# Design review: a minibinder against a gene transfer agent family protein

The target is a gene transfer agent family protein with the sequence: MAKGTDLTWAGGEHSFLLTIELLRALQDKCDAGPAHVMNRLASGRWYVDDVIQPIRLGLEGGGMDKAEARNLVKRHVEDEPLTLSVLTARTILAAALFGSEDDPVGESEAGEEEPSANLSRAESGGSPVSTDGQASSGKKSDE

The starting minibinder is: NRFLIPLIREEIEELKRWKRRVERLMYEARGDPEAYEKLKRLKEKIQEHIKDGERSLRRFEEEAQ

A model of the two together, with the target as the first chain:
């Protein structure tokens, strides 16, 4: 049904998929909706889980065993400067929110479609802003 | 997946900017071999991530053609 997105990243070449169930898990882990998480990543004001969880959960949704995903993420994300993995985390989230949902033709016919596809990215991913307020309070205390 | 292309390009450029900053720090640390080597390893890791991103970008650009 849903198709993952293949990326080359520090752990190798793998498929990543954030199903709606995994997006809910990411939302719980990051204490923020996925669009907020993406905005925090884009602005440089991210929490550590904003980088880690899209990658770990995306690997699991792409079919990787949970223990293996945890080991790869520990070695290549958690044990390295997290800024190195922001590209991968943002790309996985963007694929889930904008580009790979139900992608049976692989590319977007959304290019013909219209406005709403572009607008939804701008509205949900970029605007809220600065992410400053959400990034700071509640989540840090959970870590 | 063609909506991913500008995002991946943006992130690759951020990594390239970071790599240039690390190269400047390496020059400043040239009299301290331990710091120089740590920075060199960081530069090499940044370069590996740039290559990974460029490979993904090429895949998506080919799919959009």
């Amino acid at each position: 049904m849903a198709k993952g997105t293949d990326l080359t990243w520090a752990g190798g070449e793998h498929s990543f998929l954030l199903t709606i169930e995994l997006l809910r898990a990411l939302q719980d882990k990051c204490d923020a909706g996925p669009a907020h998480v993406m905005n925090r990543l884009a602005s440089g004001r991210w929490y550590v889980d904003d980088v880690i969880q899209p990658i770990r959960l995306g690997l699991e949704g792409g079919g990787m065993d949970k223990a293996e995903a945890r080991n790869l993420v520990k070695r290549h994300v958690e044990d390295e400067p997290l800024t190195l993995s922001v590209l991968t985390a943002r790309t996985i989230l963007a694929a889930a929110l904008f580009g790979s949902e139900d992608d049976p033709v692989g590319e977007s016919e959304a290019g013909e479609e219209e406005p709403s596809a572009n607008l939804s990215r701008a509205e949900s991913g970029g605007s809220p802003v600065s992410t400053d307020g959400q990034a700071s309070s509640g989540k840090k205390s959970d870590e | 997946n063609r909506f991913l292309i500008p995002l991946i390009r943006e992130e690759i450029e951020e990594l390239k900017r970071w790599k240039r900053r690390v190269e400047r720090l390496m020059y400043e640390a040239r009299g301290d071999p331990e710091a120089y080597e740590k920075l060199k390893r960081l530069k090499e890791k940044i370069q590996e991530h740039i290559k990974d991103g460029e490979r993904s970008l090429r895949r998506f650009e080919e799919e959009a053609q």

All structures and binding outcomes here are computed predictions, not measurements.

## Step 1: F3D/L7E

F3D/L7E is likely a large setback against the starting design, which serves as the reference. On the binder's first helix, Leu7 rests against target Arg90 and Thr91, while Phe3 only grazes target Phe98. With both made acidic, the binder has no reliable modelled position. Losing nonpolar surface is a plausible cause, though neither change is isolated.

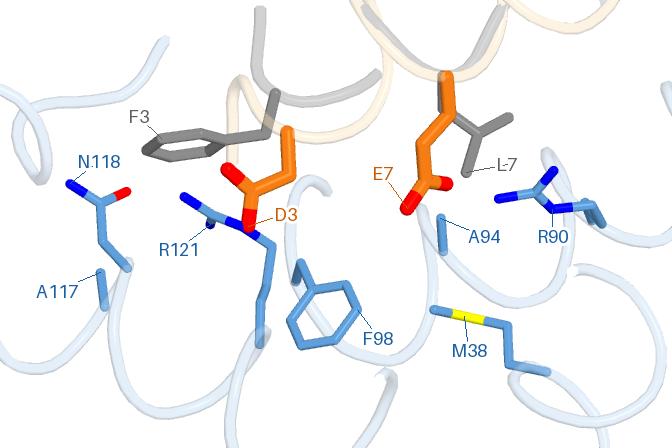
F3D/L7E overlaid on the reference pose near target Arg90, Ala94 and Phe98, with old side chains gray, new ones orange and target residues blue. Here and below, any dashes link polar atoms that lie close in one sampled model; some don't hold up in repeat predictions, and the text doesn't count them.

## Step 2: R2T/L7D

Scoring R2T/L7D suggests much poorer binding, again without a dependable pose. Binder Arg2 has no lasting target contact, so suspicion falls on Leu7. Both pairs that put an acid there fare badly despite the nearby target Arg90, hinting that packing matters more here than opposite charge.

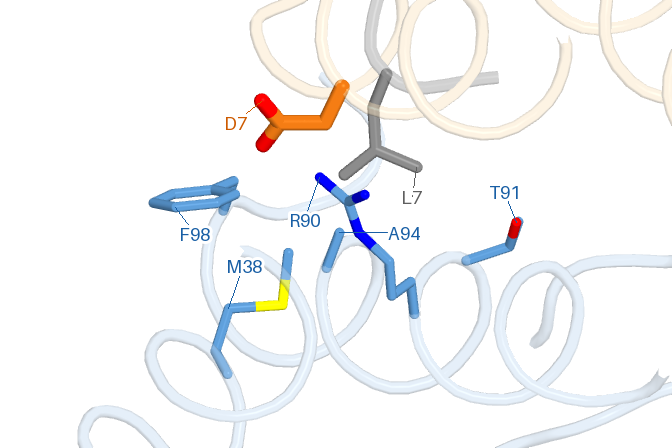
L7D beside target Arg90, Thr91 and Ala94.

## Step 3: L7Y

Checked in silico, L7Y looks like a downgrade. Binder Tyr7 reaches target Met38, Ala94 and Phe98 instead of Arg90 and Thr91. The binder shifts, separating its Leu4 from target Thr91 and its Ile46 from target Leu84. The larger ring seems to find new partners at the expense of the overall fit.

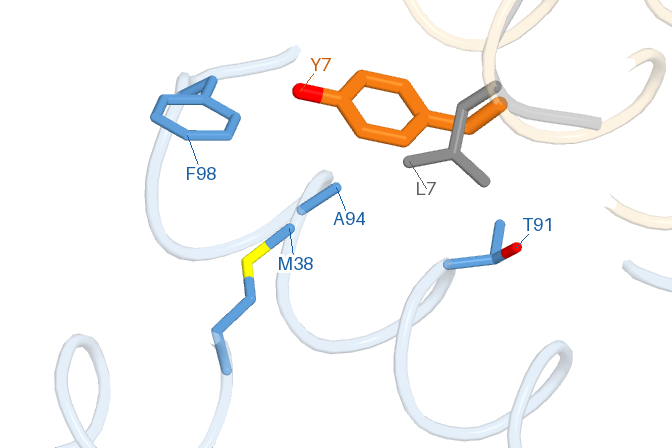
L7Y near target Met38, Ala94 and Phe98, with the old binder overlaid on the new pose.

## Step 4: N1Y/L42I

N1Y/L42I appears to impair predicted binding severely. Binder Asn1, in the terminal loop, only brushes target Thr5, Gly99 and Ser100, and Leu42, on the second helix, is just within reach of target Pro81. The variant cannot be placed reliably, and these marginal contacts do not explain why.

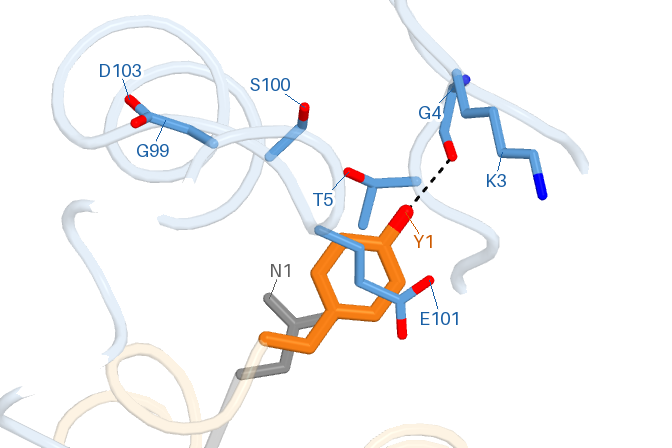
N1Y near target Thr5, Gly99 and Ser100.

## Step 5: N1F/E11H

With N1F/E11H, the modelled interaction is badly undermined, and no trustworthy pose emerges. Binder Glu11 lies against target Leu87 and Arg90 and forms a salt bridge with the arginine, which histidine cannot replace. That loss is a plausible cause, but an aromatic residue at position 1, shared with step 4, may also contribute.

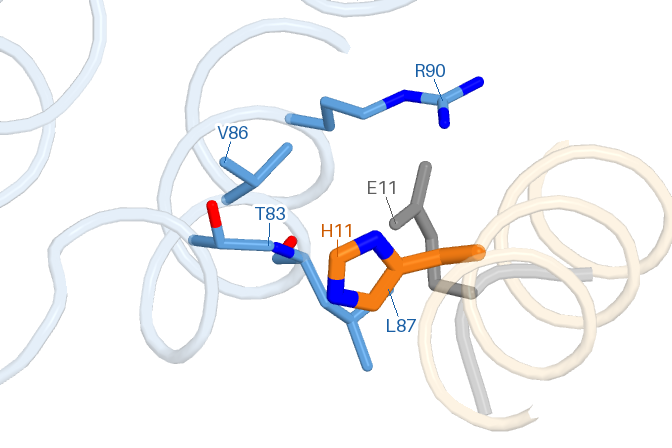
E11H facing target Leu87 and Arg90.

## Step 6: D52A/S56N

Predicted binding under D52A/S56N is improved, and this variant replaces the starting design as the reference. On the binder's second helix, Asn56 keeps serine's hydrogen bond to the backbone of target Thr8 and adds packing against target Leu7 and Thr8. Binder Ala52 touches target Thr8, where aspartate also reaches Trp9.

As the binder moves, its His49 gains a hydrogen bond to the backbone of target Leu84, and its Leu7 leaves target Thr91. The longer amide may cover the target strand better, and alanine may avoid the cost of partly burying a charge, but the two effects cannot be separated.

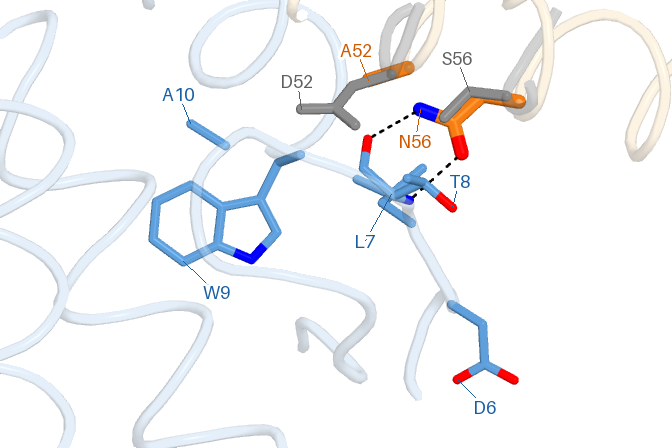
D52A/S56N along target Leu7, Thr8 and Trp9.

## Step 7: F3Y/K45N

F3Y/K45N is likely a setback. In a shifted pose, binder Tyr3 keeps phenylalanine's contact with target Phe98 but loses Gly99. On the second helix, Asn45 trades lysine's salt bridge with target Glu80 for a hydrogen bond and touches target Leu84. A neutral partner may suit the glutamate less well, although the tyrosine could also be responsible.

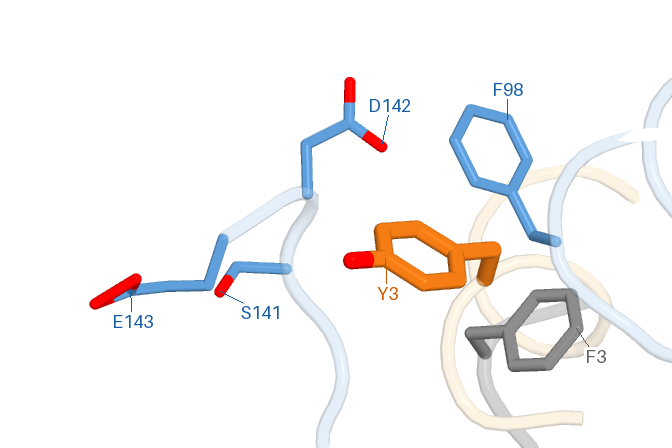
F3Y beside target Phe98, with the old binder overlaid on the new pose.

## Step 8: F3I

Scoring F3I suggests essentially unchanged binding, so the reference stands. Binder Ile3 also keeps target Phe98 and loses Gly99, while a shift brings binder Leu4 against target Ser100. Position 3 apparently does not need an aromatic ring.

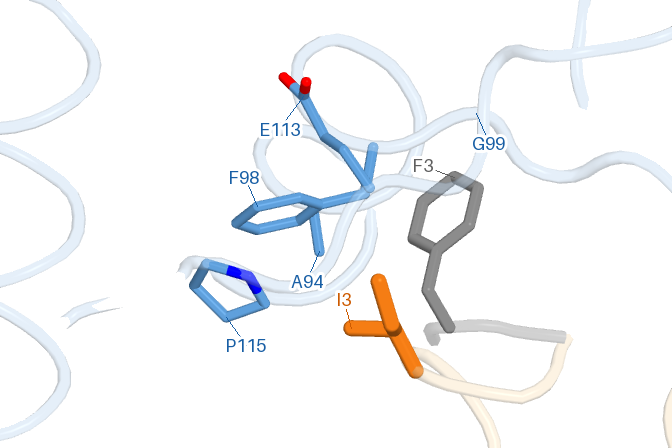
F3I near target Phe98 and Gly99.

## Step 9: L7V/R59K

Checked in silico, L7V/R59K looks like an upgrade and becomes the reference. Binder Val7 retains leucine's contact with target Arg90. Near the end of the second helix, Lys59 keeps arginine's hydrogen bond to the backbone of target Asp6 but gives up its salt bridge with target Glu13.

The binder resettles, bringing its Leu15 onto target Leu87 and its His49 onto target Ala10. Since neither changed residue gains a contact, the benefit may come from this new seating.

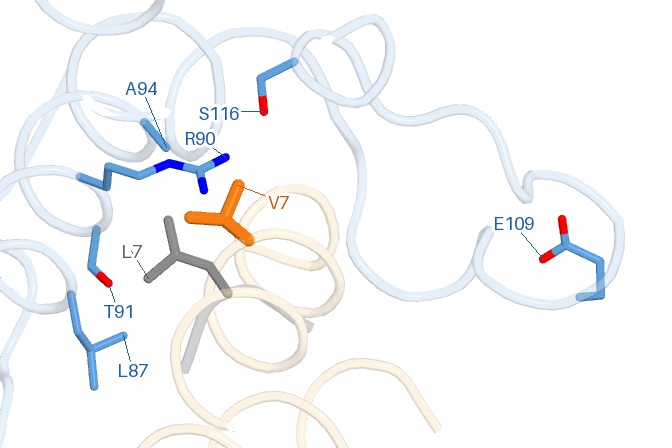
L7V near target Leu87, Arg90 and Thr91.

## Step 10: L4Q

L4Q appears to impair modelled binding. Binder Leu4 covers Thr91, Ala94 and Ala95 on a target helix, whereas Gln4, in a shifted pose, touches only Ala95. A polar amide is probably a poor match for this patch of methyl groups.

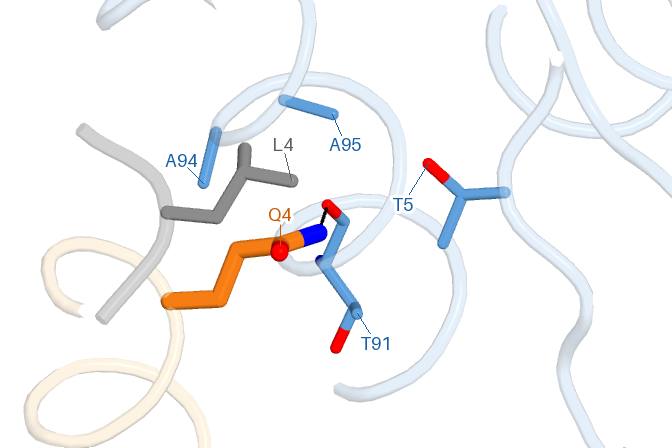
L4Q facing target Thr91, Ala94 and Ala95.

## Step 11: R17T/R21K

With R17T/R21K, the computed interaction is essentially undisturbed, and the pair is not kept. On the binder's first helix, Thr17 loses arginine's contact with target Ser127, while neither residue at position 21 engages the target consistently. Both positions seem peripheral.

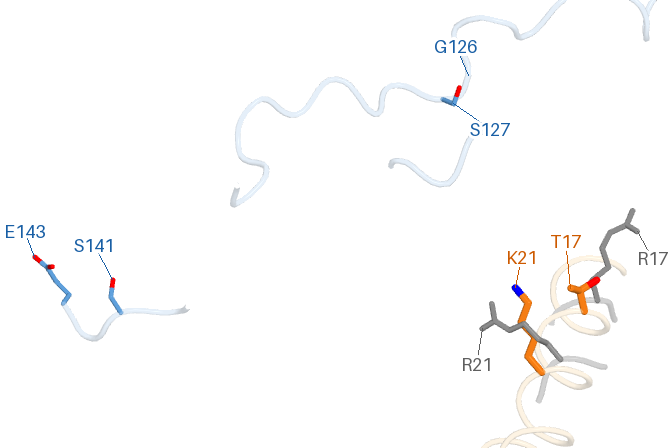
R17T/R21K with target Gly126 and Ser127.

## Step 12: R17M

Predicted binding under R17M is preserved, and the reference stays. The pose moves and the contact with target Ser127 again disappears, supporting the view that binder Arg17 contributes little.

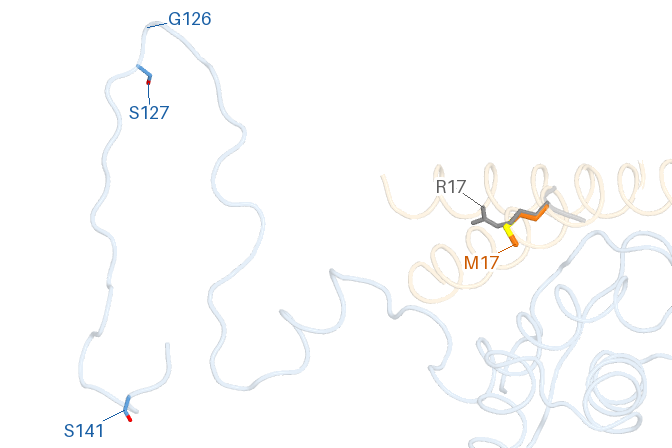
R17M with target Gly126, Ser127 and Ser141.

## Step 13: R2H/A52L

R2H/A52L is likely a wash and is not carried forward. Binder His2 loses arginine's faint contacts with target Glu107 and Gly111. Binder Leu52 meets target Trp9 and Ala10, where alanine in this reference meets Thr8 and Trp9. The binder shifts, its Glu10 reaching target Asn118 while the Leu15 and His49 contacts gained in step 9 disappear. Gains and losses may cancel.

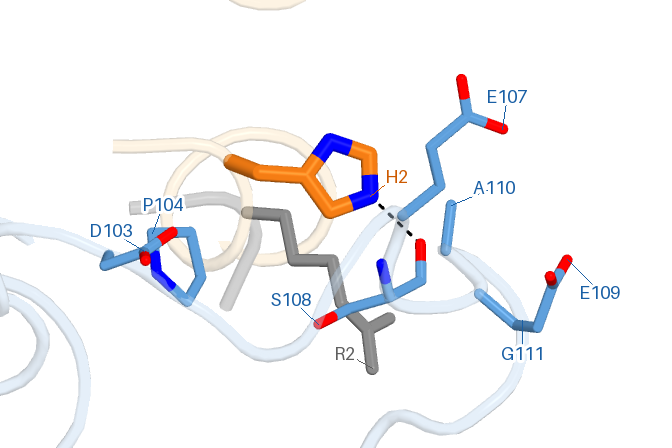
R2H near target Glu107 and Gly111.

## Step 14: E14K

Scoring E14K suggests better binding, and it joins the reference. Glu14, midway along the binder's first helix, lies against target Ser127 and Val129. In the adjusted pose, Lys14 instead donates a hydrogen bond to the backbone of target Ala42. Its positive charge sits close to target Arg90, so the new bond and seating presumably outweigh some repulsion.

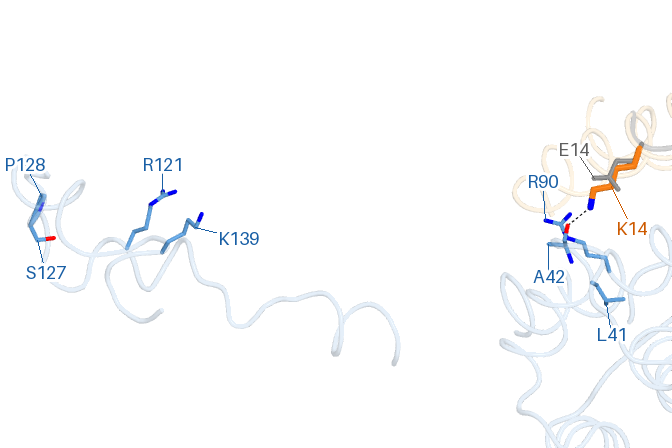
E14K with target Ala42, Arg90 and Ser127.

## Step 15: I8F

Checked in silico, I8F looks like a major downgrade. Binder Phe8 touches the same target residues as isoleucine, Leu87 and Thr91, but binder Leu15 loses its hold on Leu87. The ring may be too bulky to let the first helix lie close to the target.

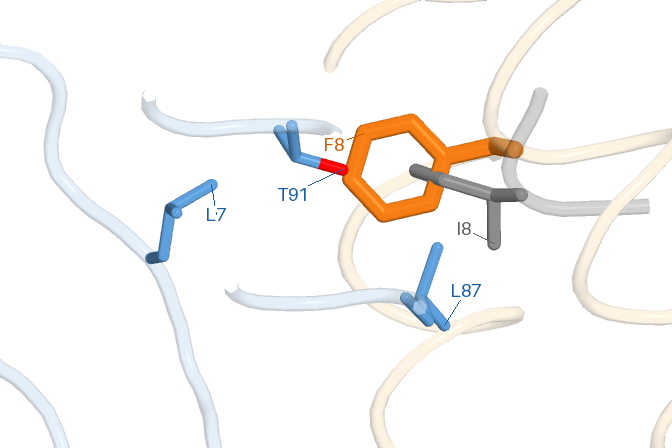
I8F among target Leu7, Leu87 and Thr91.

## Step 16: E11D/L15A

E11D/L15A appears to impair predicted binding sharply. Binder Asp11 still touches target Leu87 but loses both the packing and the salt bridge with Arg90, suggesting that negative charge needs glutamate's reach here. Binder Ala15 gives up leucine's contact with target Leu87. Either shortening, or both, could account for the drop.

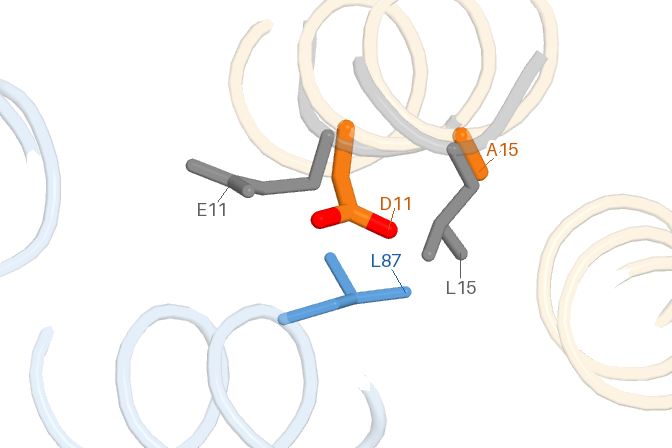
E11D/L15A around target Leu87, with the old binder overlaid on the new pose.

## Step 17: I8V

With I8V, the modelled interaction is largely undisturbed, and the reference keeps isoleucine. Binder Val8 retains target Thr91 but no longer reaches Leu87. Taken with step 15, this suggests a site that accepts a little less volume much more readily than extra bulk.

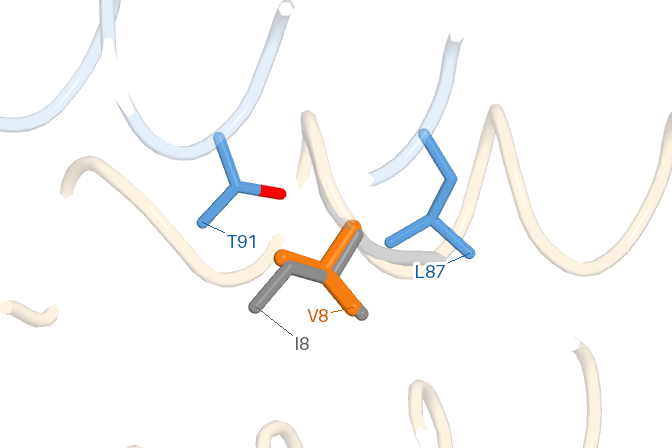
I8V beside target Leu87 and Thr91.

## Step 18: G53F/R55S

Expected binding under G53F/R55S is preserved, and the pair is not adopted. On the binder's second helix, Gly53 scarcely reaches target Leu87, whereas Phe53 contacts target Trp9, Leu87, Thr88 and Thr91. Meanwhile, binder Ser55 loses arginine's contact with target Thr8, the pose shifts, and binder Ile8 leaves target Leu87. These losses may offset the added packing.

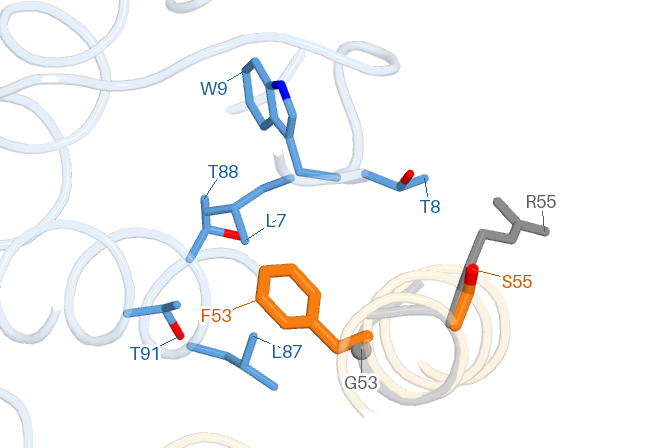
G53F/R55S near target Thr8, Trp9, Leu87 and Thr91, with the old binder overlaid on the new pose.

## The resulting design: L7V/E14K/D52A/S56N/R59K

The best design combines steps 6, 9 and 14. Its interface is modelled with confidence, and its predicted binding is far better than that of the start.

Its sequence is: NRFLIPVIREEIEKLKRWKRRVERLMYEARGDPEAYEKLKRLKEKIQEHIKAGERNLRKFEEEAQ

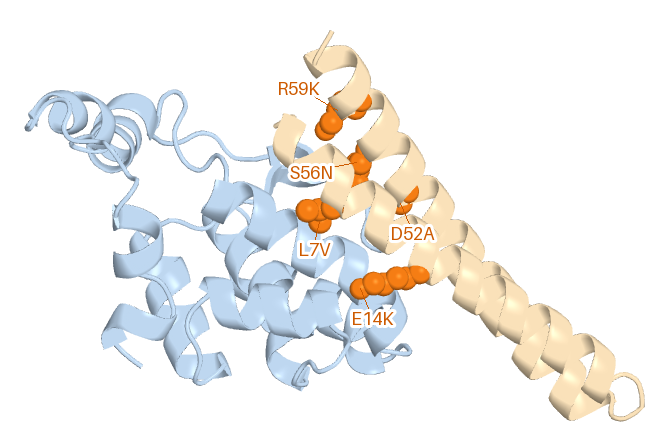
The whole final complex, with the target pale blue, the binder pale orange and side chains that differ from the start as orange spheres.

## What the target wants from a binder

The predictions favor a first helix that lays aliphatic side chains along the target helix from Leu87 to Ala95: leucine at binder position 4, valine at 7, isoleucine or valine at 8, and probably leucine at 15. Binder Glu10 and Glu11 pair with target Arg90, and lysine is preferred to glutamate at 14, where it reaches the backbone of target Ala42. Position 3 accepts phenylalanine or isoleucine against target Phe98, while 17 and 21 look permissive.

On the second helix, they favor hydrogen bond donors facing the target strand's backbone, with binder Asn56 at Thr8 and Lys59 at Asp6, alongside a nonpolar residue at 52 and Lys45 opposite target Glu80. These preferences all come from paired changes. Binder Trp18, Ile46 and His49 gather around target Leu84, and binder Phe60 covers target Thr5 and Leu7, though no step tests these four.

The predictions disfavor tyrosine at binder position 7, phenylalanine at 8 and glutamine at 4. With less certainty about the individual changes, they also argue against acids at 7, aromatic residues at 1, and shortening Glu11 and Leu15 together.